# Shaping a minibinder for carbon monoxide dehydrogenase subunit G

The target is bacterial carbon monoxide dehydrogenase subunit G.

Target sequence: MKISGSYTIRAGRDAVFARLTDPQAIASCLPGVEDLNQVAPDQYEMAMTVAIGPVKGTFTGKVQLADINPPESYRMAIEGQGKPGFARGNGIVQLRAIDDQTTEIVYEGDVELGGPFAGVAQRMLGGVAKRMIEQFFSCIERQMGASA

Starting binder: GGGYPSYLQLFQFLLLLEEALEENAKDNKKIIVKVMKLFVELFKKVAPDAEIEVETEEGEGDNDASAKVKAKMSKSDKDFFDFVVERMNKAMQ

The predicted pose of the binder on its target:
Amino acid sequence: MKISGSYTIRAGRDAVFARLTDPQAIASCLPGVEDLNQVAPDQYEMAMTVAIGPVKGTFTGKVQLADINPPESYRMAIEGQGKPGFARGNGIVQLRAIDDQTTEIVYEGDVELGGPFAGVAQRMLGGVAKRMIEQFFSCIERQMGASA
Amino acid sequence: GGGYPSYLQLFQFLLLLEEALEENAKDNKKIIVKVMKLFVELFKKVAPDAEIEVETEEGEGDNDASAKVKAKMSKSDKDFFDFVVERMNKAMQ
Repeated sequence: MKISGSYTIRAGRDAVFARLTDPQAIASCLPGVEDLNQVAPDQYEMAMTVAIGPVKGTFTGKVQLADINPPESYRMAIEGQGKPGFARGNGIVQLRAIDDQTTEIVYEGDVELGGPFAGVAQRMLGGVAKRMIEQFFSCIERQMGASA
Repeated sequence: GGGYPSYLQLFQFLLLLEEALEENAKDNKKIIVKVMKLFVELFKKVAPDAEIEVETEEGEGDNDASAKVKAKMSKSDKDFFDFVVERMNKAMQ
């Protein structure tokens, strides 16, 4: 499924780009991440535990960055795999300086789901994926502003 | 810290639902009722125009529980909602 959109962060483009391409910063905005291992240049694996009330599970996650063009653009592939199923995302992220303290992030890509509810979840996936991406960028933004 | 975003919570819930139902279906219907209540709570946050009523009854034993769900919502949301609720109702049998 194709997804696209934009998000505006109140920070300079160089700083936003550095944060978005930092695997530790990426992992810190993925709830439940327990381990982070570099397996190749710009390629990382992580374990994630998800718990919401009486439901819980563990997933392995993979992140690959490619075509990194600081401070302007990069490609990203993300995969999560667990017993309930999998999610895979692949896309392009572009940063545009609105001014020296404001950056527009423009993204587009594809998301694939597998598992028992993938067929039903696909009907909601466009809106769900977009909001999940916005929450990730919001988390990144809070870290850049919340040093207190 | 950070709050749980509504769409992320629902997505994570759906990824974990089948395993949670399988682990509890035979031995603890009270847990299945809690899972159903959680689903409805999460769904209302992403579909605020939905009208959903959940009535639950719980007795003394772990398997002495039931739930009834009545819902009105857009047709596009209805198929998804009913599919998830039906799976949970099956686990309660």

All structures and binding changes here come from computer evaluation of predicted interfaces, not from measurement.

## 1. K34→E

What does reversing a charge on binder helix 2 do? K34→E is predicted to weaken binding, so the starting design remains the reference, the best design so far. K34 only grazes the target's P54, and the mutant cannot be placed reliably, leaving the cause unclear.

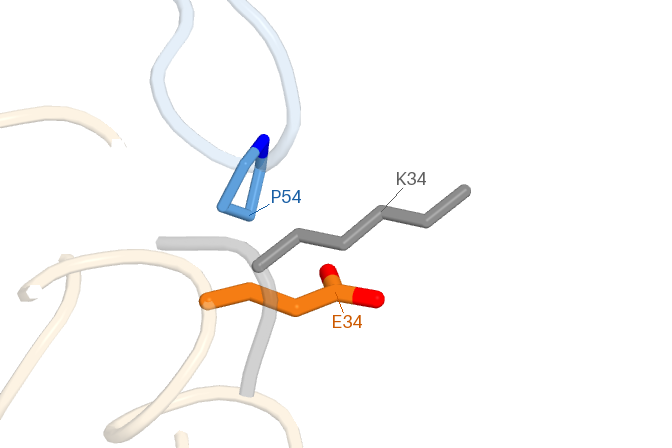
K34→E beside target P54, with the old side chain gray, the new one orange and target residues blue. These views use one predicted model apiece and draw its polar contacts as dashes; some don't hold up in repeat predictions, and the text doesn't count them.

## 2. L14→F

How does an aromatic ring fare at position 14 of binder helix 1? L14→F underperforms in silico. The leucine lightly touches target F117. The bulkier ring may fit poorly, but there is no dependable structure to check.

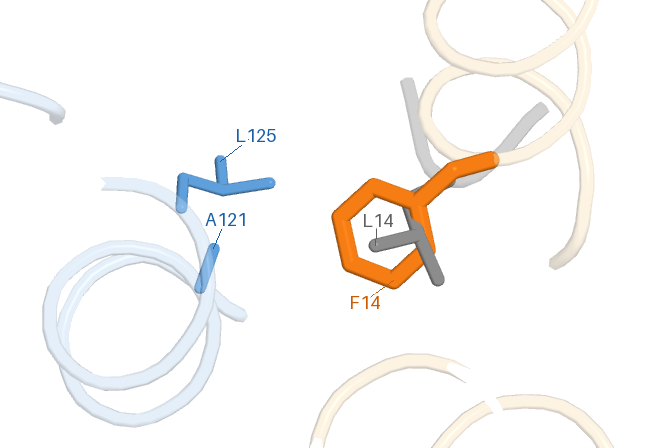
L14→F with target A121 and L125.

## 3. L15→V/V35→F

What if one hydrophobic side chain shrinks while another grows? L15→V/V35→F is inferior by the score. In the reference, L15 on helix 1 rests on target F59, and V35 on helix 2 meets target P54 and V55. The mutant's placement is uncertain, and either mutation could be responsible.

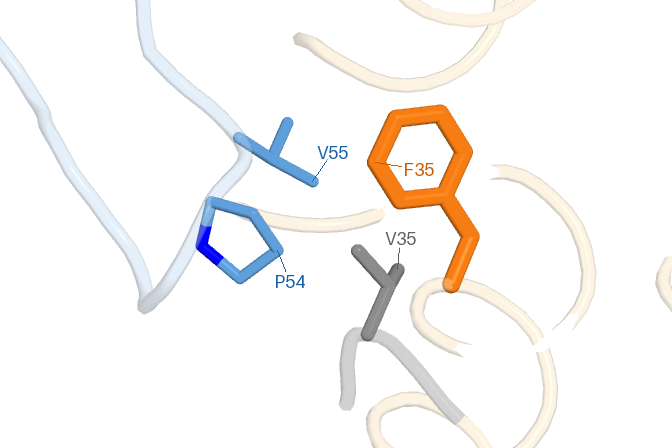
V35→F with target P54 and V55.

## 4. Q12→M

Does a less polar residue in helix 1 matter? Q12→M leaves predicted binding about the same and is not kept. Glutamine contacts target V50, while methionine also reaches target M48 and F59. The binder shifts, however, gaining some contacts elsewhere and losing others, which may cancel out.

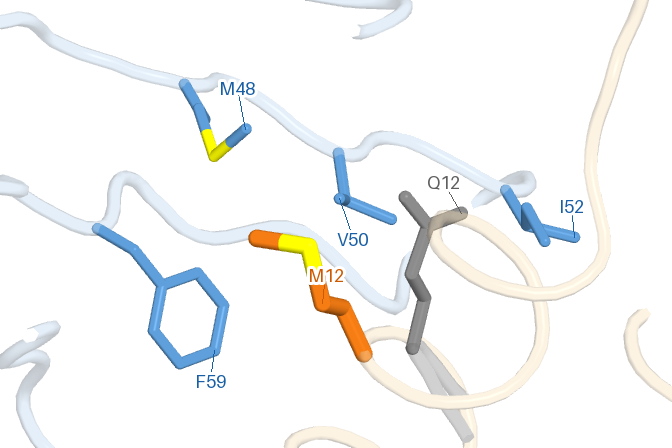
Q12→M among target M48, V50, I52 and F59.

## 5. L42→S

What follows when a helix 2 leucine becomes small and polar? L42→S is predicted to strengthen binding and becomes the reference.

Both side chains merely brush target I52, so the benefit probably comes from the accompanying shift of the binder. Its S6 now meets target P31, while its Y7 gains packing against target M132 and a backbone hydrogen bond to target Q135. Some contacts are lost, including binder L17 with target F117.

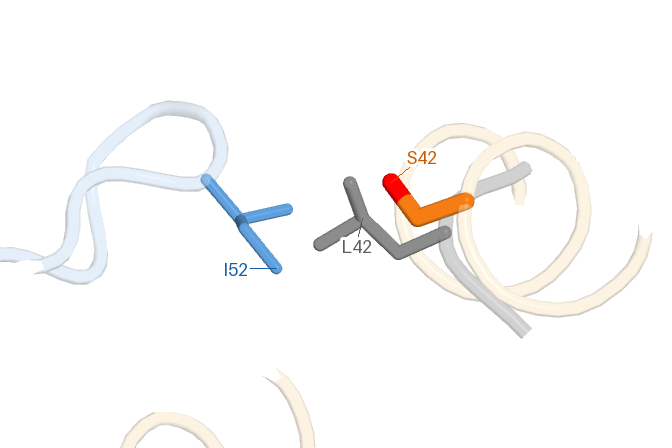
L42→S near target I52, with the old binder overlaid on the new pose.

## 6. F11→R

How does a positive charge compare with a ring in helix 1? F11→R is predicted to weaken binding greatly. F11 sits among the target's L113, L125, V128 and M132. No reliable pose emerges for the mutant, but these nonpolar neighbors would probably offer little compensation for stripping water from arginine.

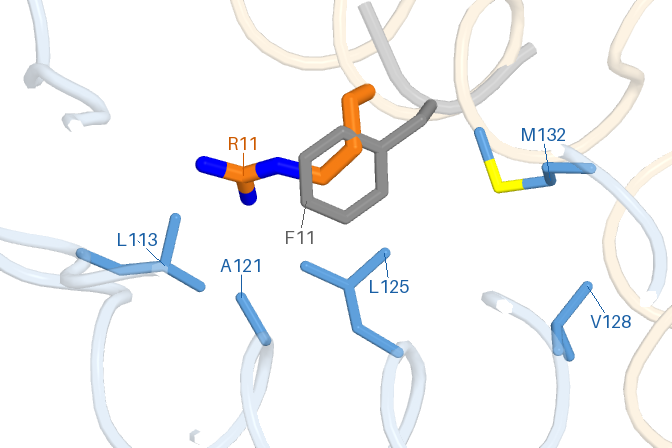
F11→R among target L113, A121, L125, V128 and M132.

## 7. L38→A

What does trimming a side chain on helix 2 do? L38→A outperforms the reference in silico and is carried forward with S42. Leucine skims target I52 and G53, whereas alanine settles against I52. Binder V35, S42 and D79 also gain packing on target V55, I52 and M124, respectively. The smaller residue plausibly lets the helix sit more snugly.

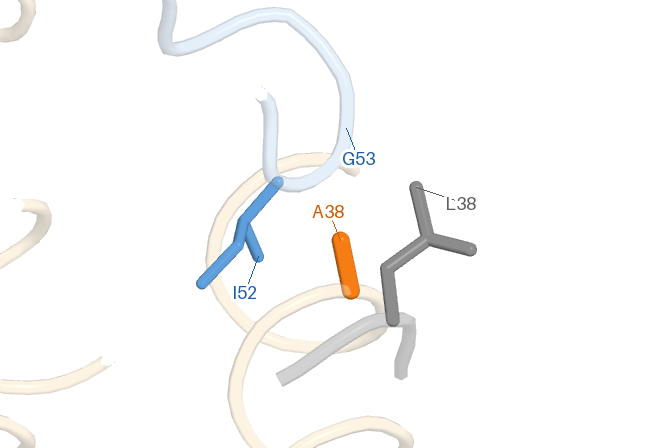
L38→A beside target I52 and G53.

## 8. D79→E

Does the length of an acidic side chain on helix 3 matter? D79→E scores about level with the reference and is set aside. Both residues form a salt bridge with target R123 and lean on target M124, consistent with an even exchange.

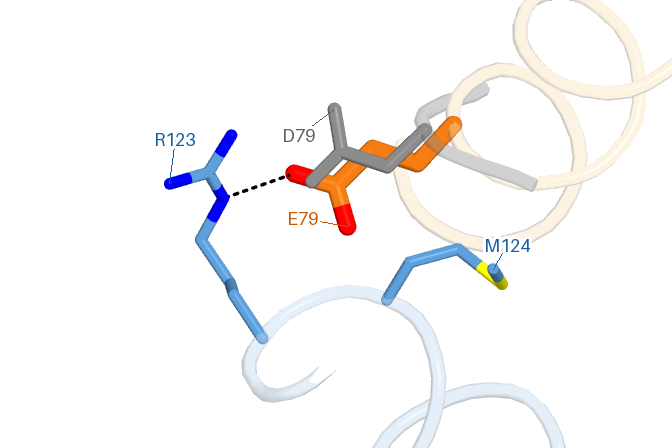
D79→E with target R123 and M124.

## 9. S76→E

What about adding a negative charge to helix 3? S76→E makes little difference to predicted binding, and the reference stands. Neither residue holds a steady target contact here, which may explain the indifference.

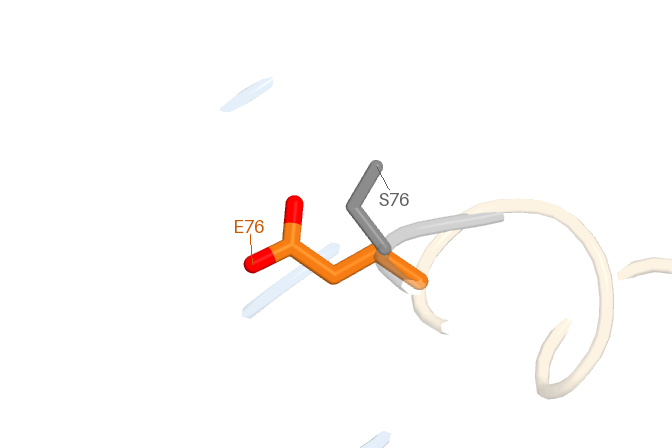
S76→E, with no target residue near enough to draw.

## 10. F83→I

Can a branched side chain stand in for a ring on helix 3? F83→I is inferior by the score. Phenylalanine spans target F117, V120 and M124, but isoleucine retains only M124, suggesting that this patch favors the ring's reach. Binder Y7 also loses target V128, and binder D79 loses its salt bridge.

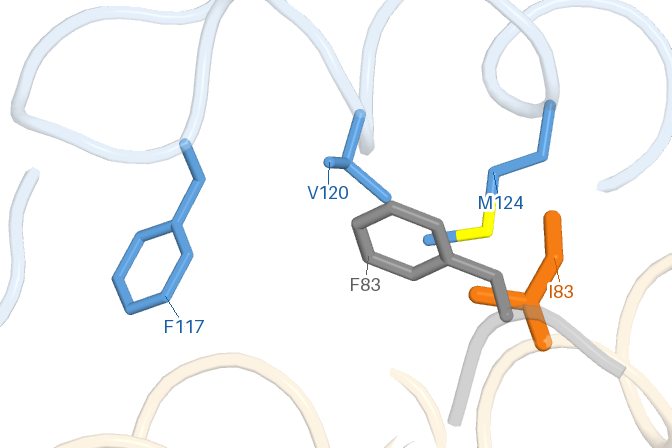
F83→I with target F117, V120 and M124.

## 11. L8→E/Q9→V

What happens when neighbors on helix 1 trade polar and nonpolar character? L8→E/Q9→V underperforms by a wide margin in silico. L8 lightly contacts target L30, P31 and M132, while Q9 lies against target P31 and V50. A charge may be unwelcome in that nonpolar setting, but the mutant's pose is uncertain and the two effects cannot be separated.

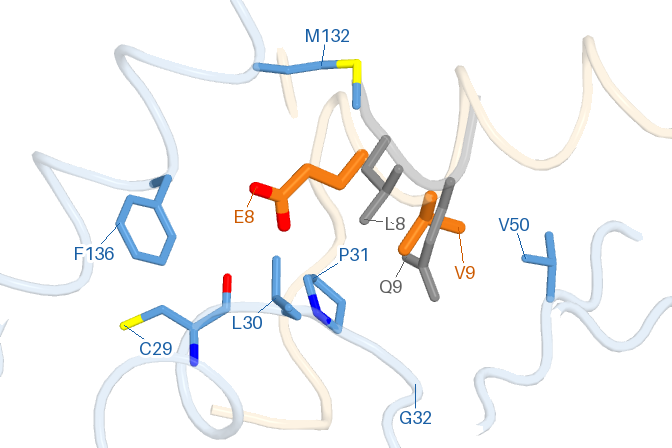
L8→E/Q9→V with nearby target residues, including L30, P31, V50 and M132.

## 12. L16→F

How does a larger hydrophobic residue do midway along helix 1? L16→F is predicted to weaken binding sharply. Leucine fits against target V55, G57, F59 and P84. Phenylalanine exchanges the V55 contact for target V50 and T58, while binder Y7, Q9 and D79 lose interactions. The extra bulk seems to disturb the wider interface.

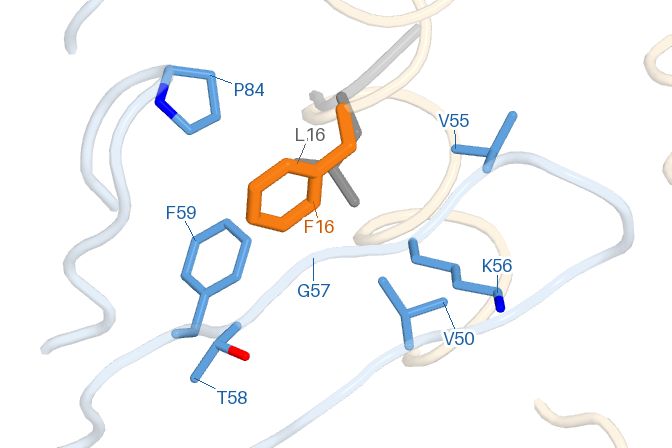
L16→F against target V50, V55 through F59, and P84.

## 13. F39→I/D77→L

What comes of making a ring and an acid both aliphatic? F39→I/D77→L is far inferior by the score. F39 on helix 2 just reaches target I52, and D77 on helix 3 forms a salt bridge with target R131. Leucine cannot supply that charge, a plausible cost, although D77→L is not tested alone and the mutant has no trustworthy pose.

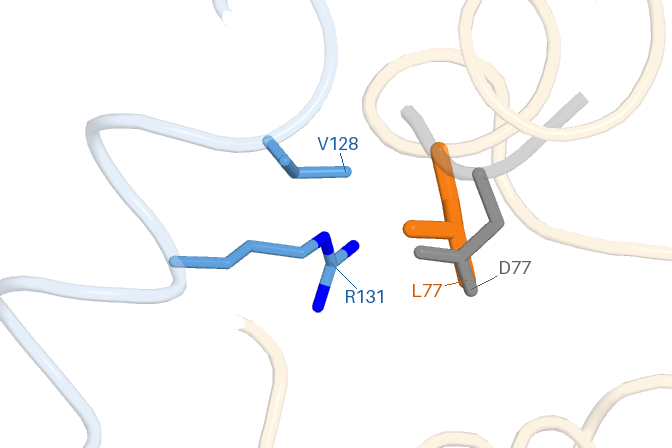
D77→L with target V128 and R131.

## 14. R87→I

Does helix 3 need its arginine? R87→I is roughly neutral in silico and is not adopted. Arginine grazes target F117, while isoleucine finds no steady partner. Binder Y7, L14 and D79 lose some packing too, so not every lost contact registers as a penalty.

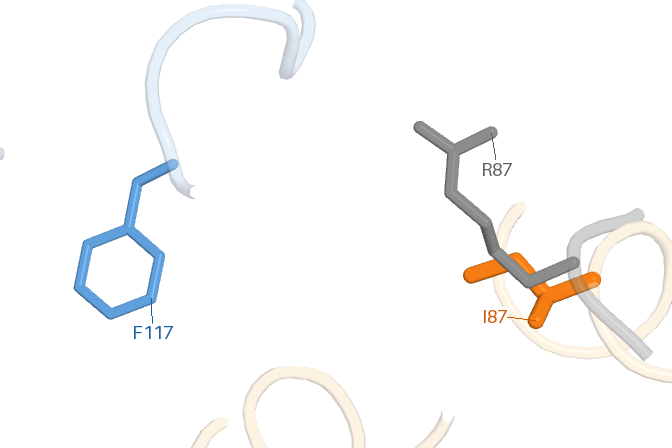
R87→I near target F117.

## 15. L14→W/F80→S

What if helix 1 gains an aromatic residue as helix 3 gives one up? L14→W/F80→S is predicted to weaken binding severely. In the reference, L14 contacts target F117, and F80 covers target M124 and V128. Crowding by tryptophan, lost nonpolar cover with serine, or both could be at fault, but the mutant cannot be modelled with confidence.

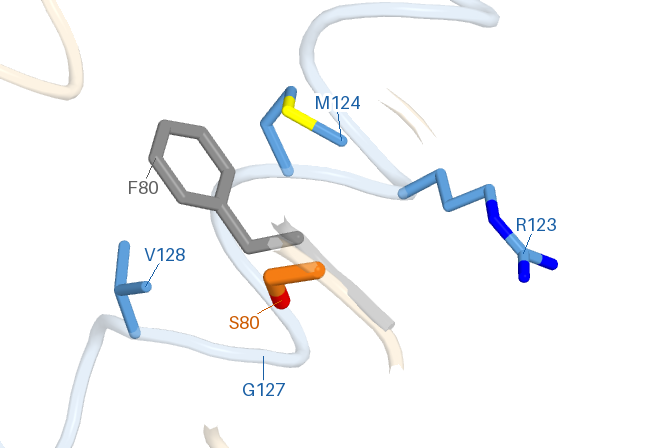
F80→S with target R123, M124, G127 and V128.

## 16. Y4→P

How does proline suit the binder's opening loop? Y4→P scores much like the reference, which stays. Tyrosine has no lasting target contact and proline only brushes target P31, so this position appears peripheral.

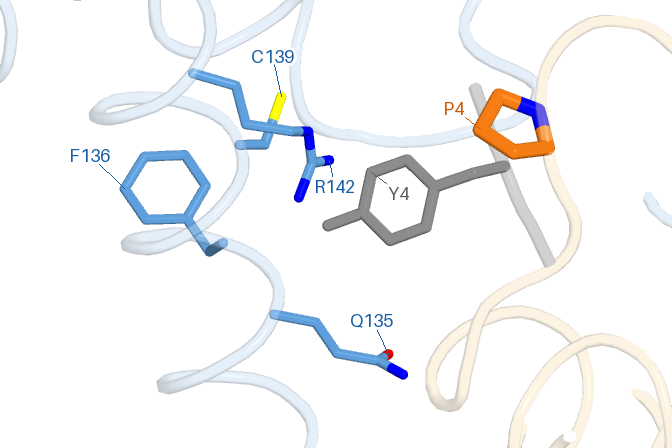
Y4→P with target Q135, F136, C139 and R142.

## 17. G1→L/F39→M

What do a leucine at the N-terminus and a flexible side chain on helix 2 bring? G1→L/F39→M underperforms heavily in silico. Position 1 has no steady target contact either way. M39 engages target I52 more fully than F39 does, and binder F11 gains target L125. However, binder Q9, F13 and L16 lose target V50, V55 and P84, respectively. Those losses may dominate, though neither mutation can be singled out.

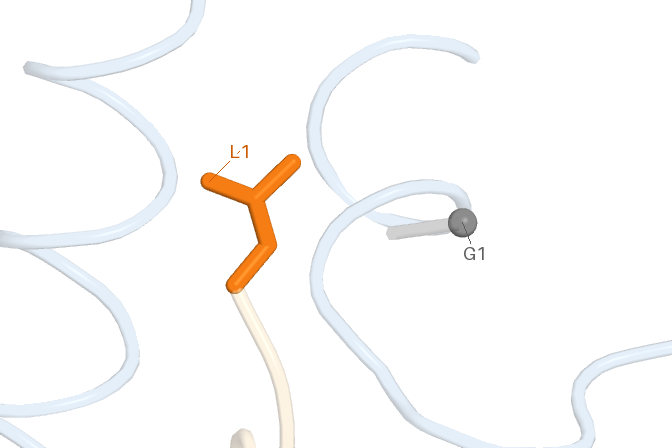
G1→L, with the old binder overlaid on the new pose and no target residue close enough to draw.

## 18. A25→Y/D79→E

What happens when a loop tyrosine accompanies the longer acid on helix 3? A25→Y/D79→E is superior by the score and becomes the reference.

Alanine has no steady partner, whereas Y25 reaches target V55. E79 stays against target M124 but lacks the salt bridge to target R123. Helix 1 gains contacts with target A118 and A121 and gives up some others. Since D79→E alone is neutral in step 8, the tyrosine probably supplies the benefit, alone or together with E79.

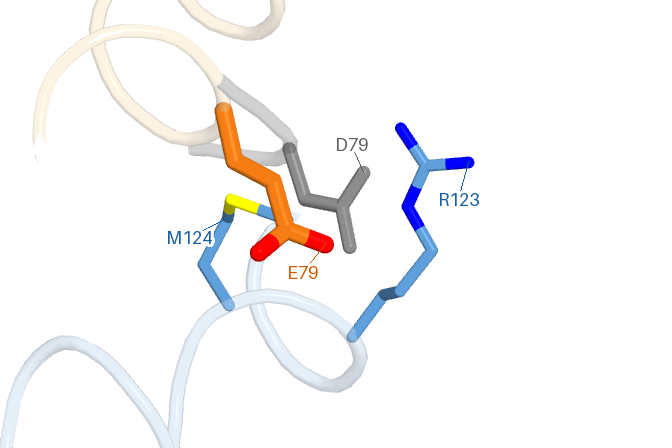
D79→E in the double mutant, with target R123 and M124.

## What this target wants from a binder

The best design overall carries A25→Y/L38→A/L42→S/D79→E. It far outperforms the start in silico, and its interface is predicted with confidence.

Final binder: GGGYPSYLQLFQFLLLLEEALEENYKDNKKIIVKVMKAFVESFKKVAPDAEIEVETEEGEGDNDASAKVKAKMSKSDKEFFDFVVERMNKAMQ

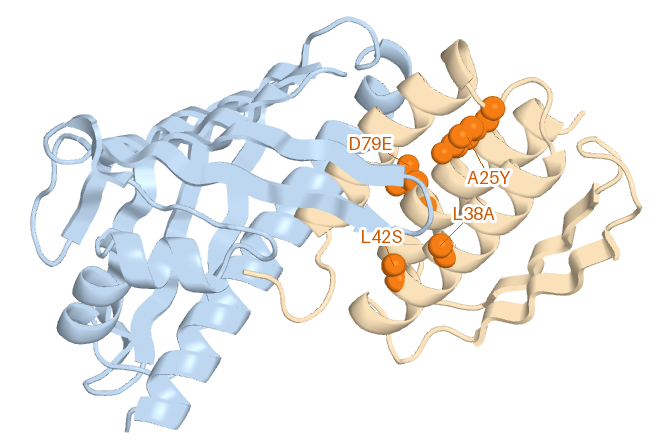
The final complex, with the target pale blue, the binder pale orange and side chains that differ from the start as orange spheres.

The predictions favor a hydrophobic face built from binder helices 1 and 3. On helix 1, they prefer aromatic F11 against target L113, A121, L125 and V128, and leucine over phenylalanine at position 16, along the target strand from V55 to F59. On helix 3, they prefer the ring of F83 across target V120, A121 and M124. Nonpolar L8, L15, V35 and F80 on the binder also look worth keeping, as do its F39 and the salt bridge from D77 to target R131, although that evidence comes from paired mutations.

Beside target I52, the predictions favor small residues at binder positions 38 and 42, and tyrosine at position 25 appears to extend the interface usefully at target V55. Binder positions 4, 12, 76, 79 and 87 tolerate the substitutions tried. The changes to avoid, by these predictions, are a positive charge at position 11, aromatic bulk at 14 or 16, charge reversal at 34 and loss of the ring at 83.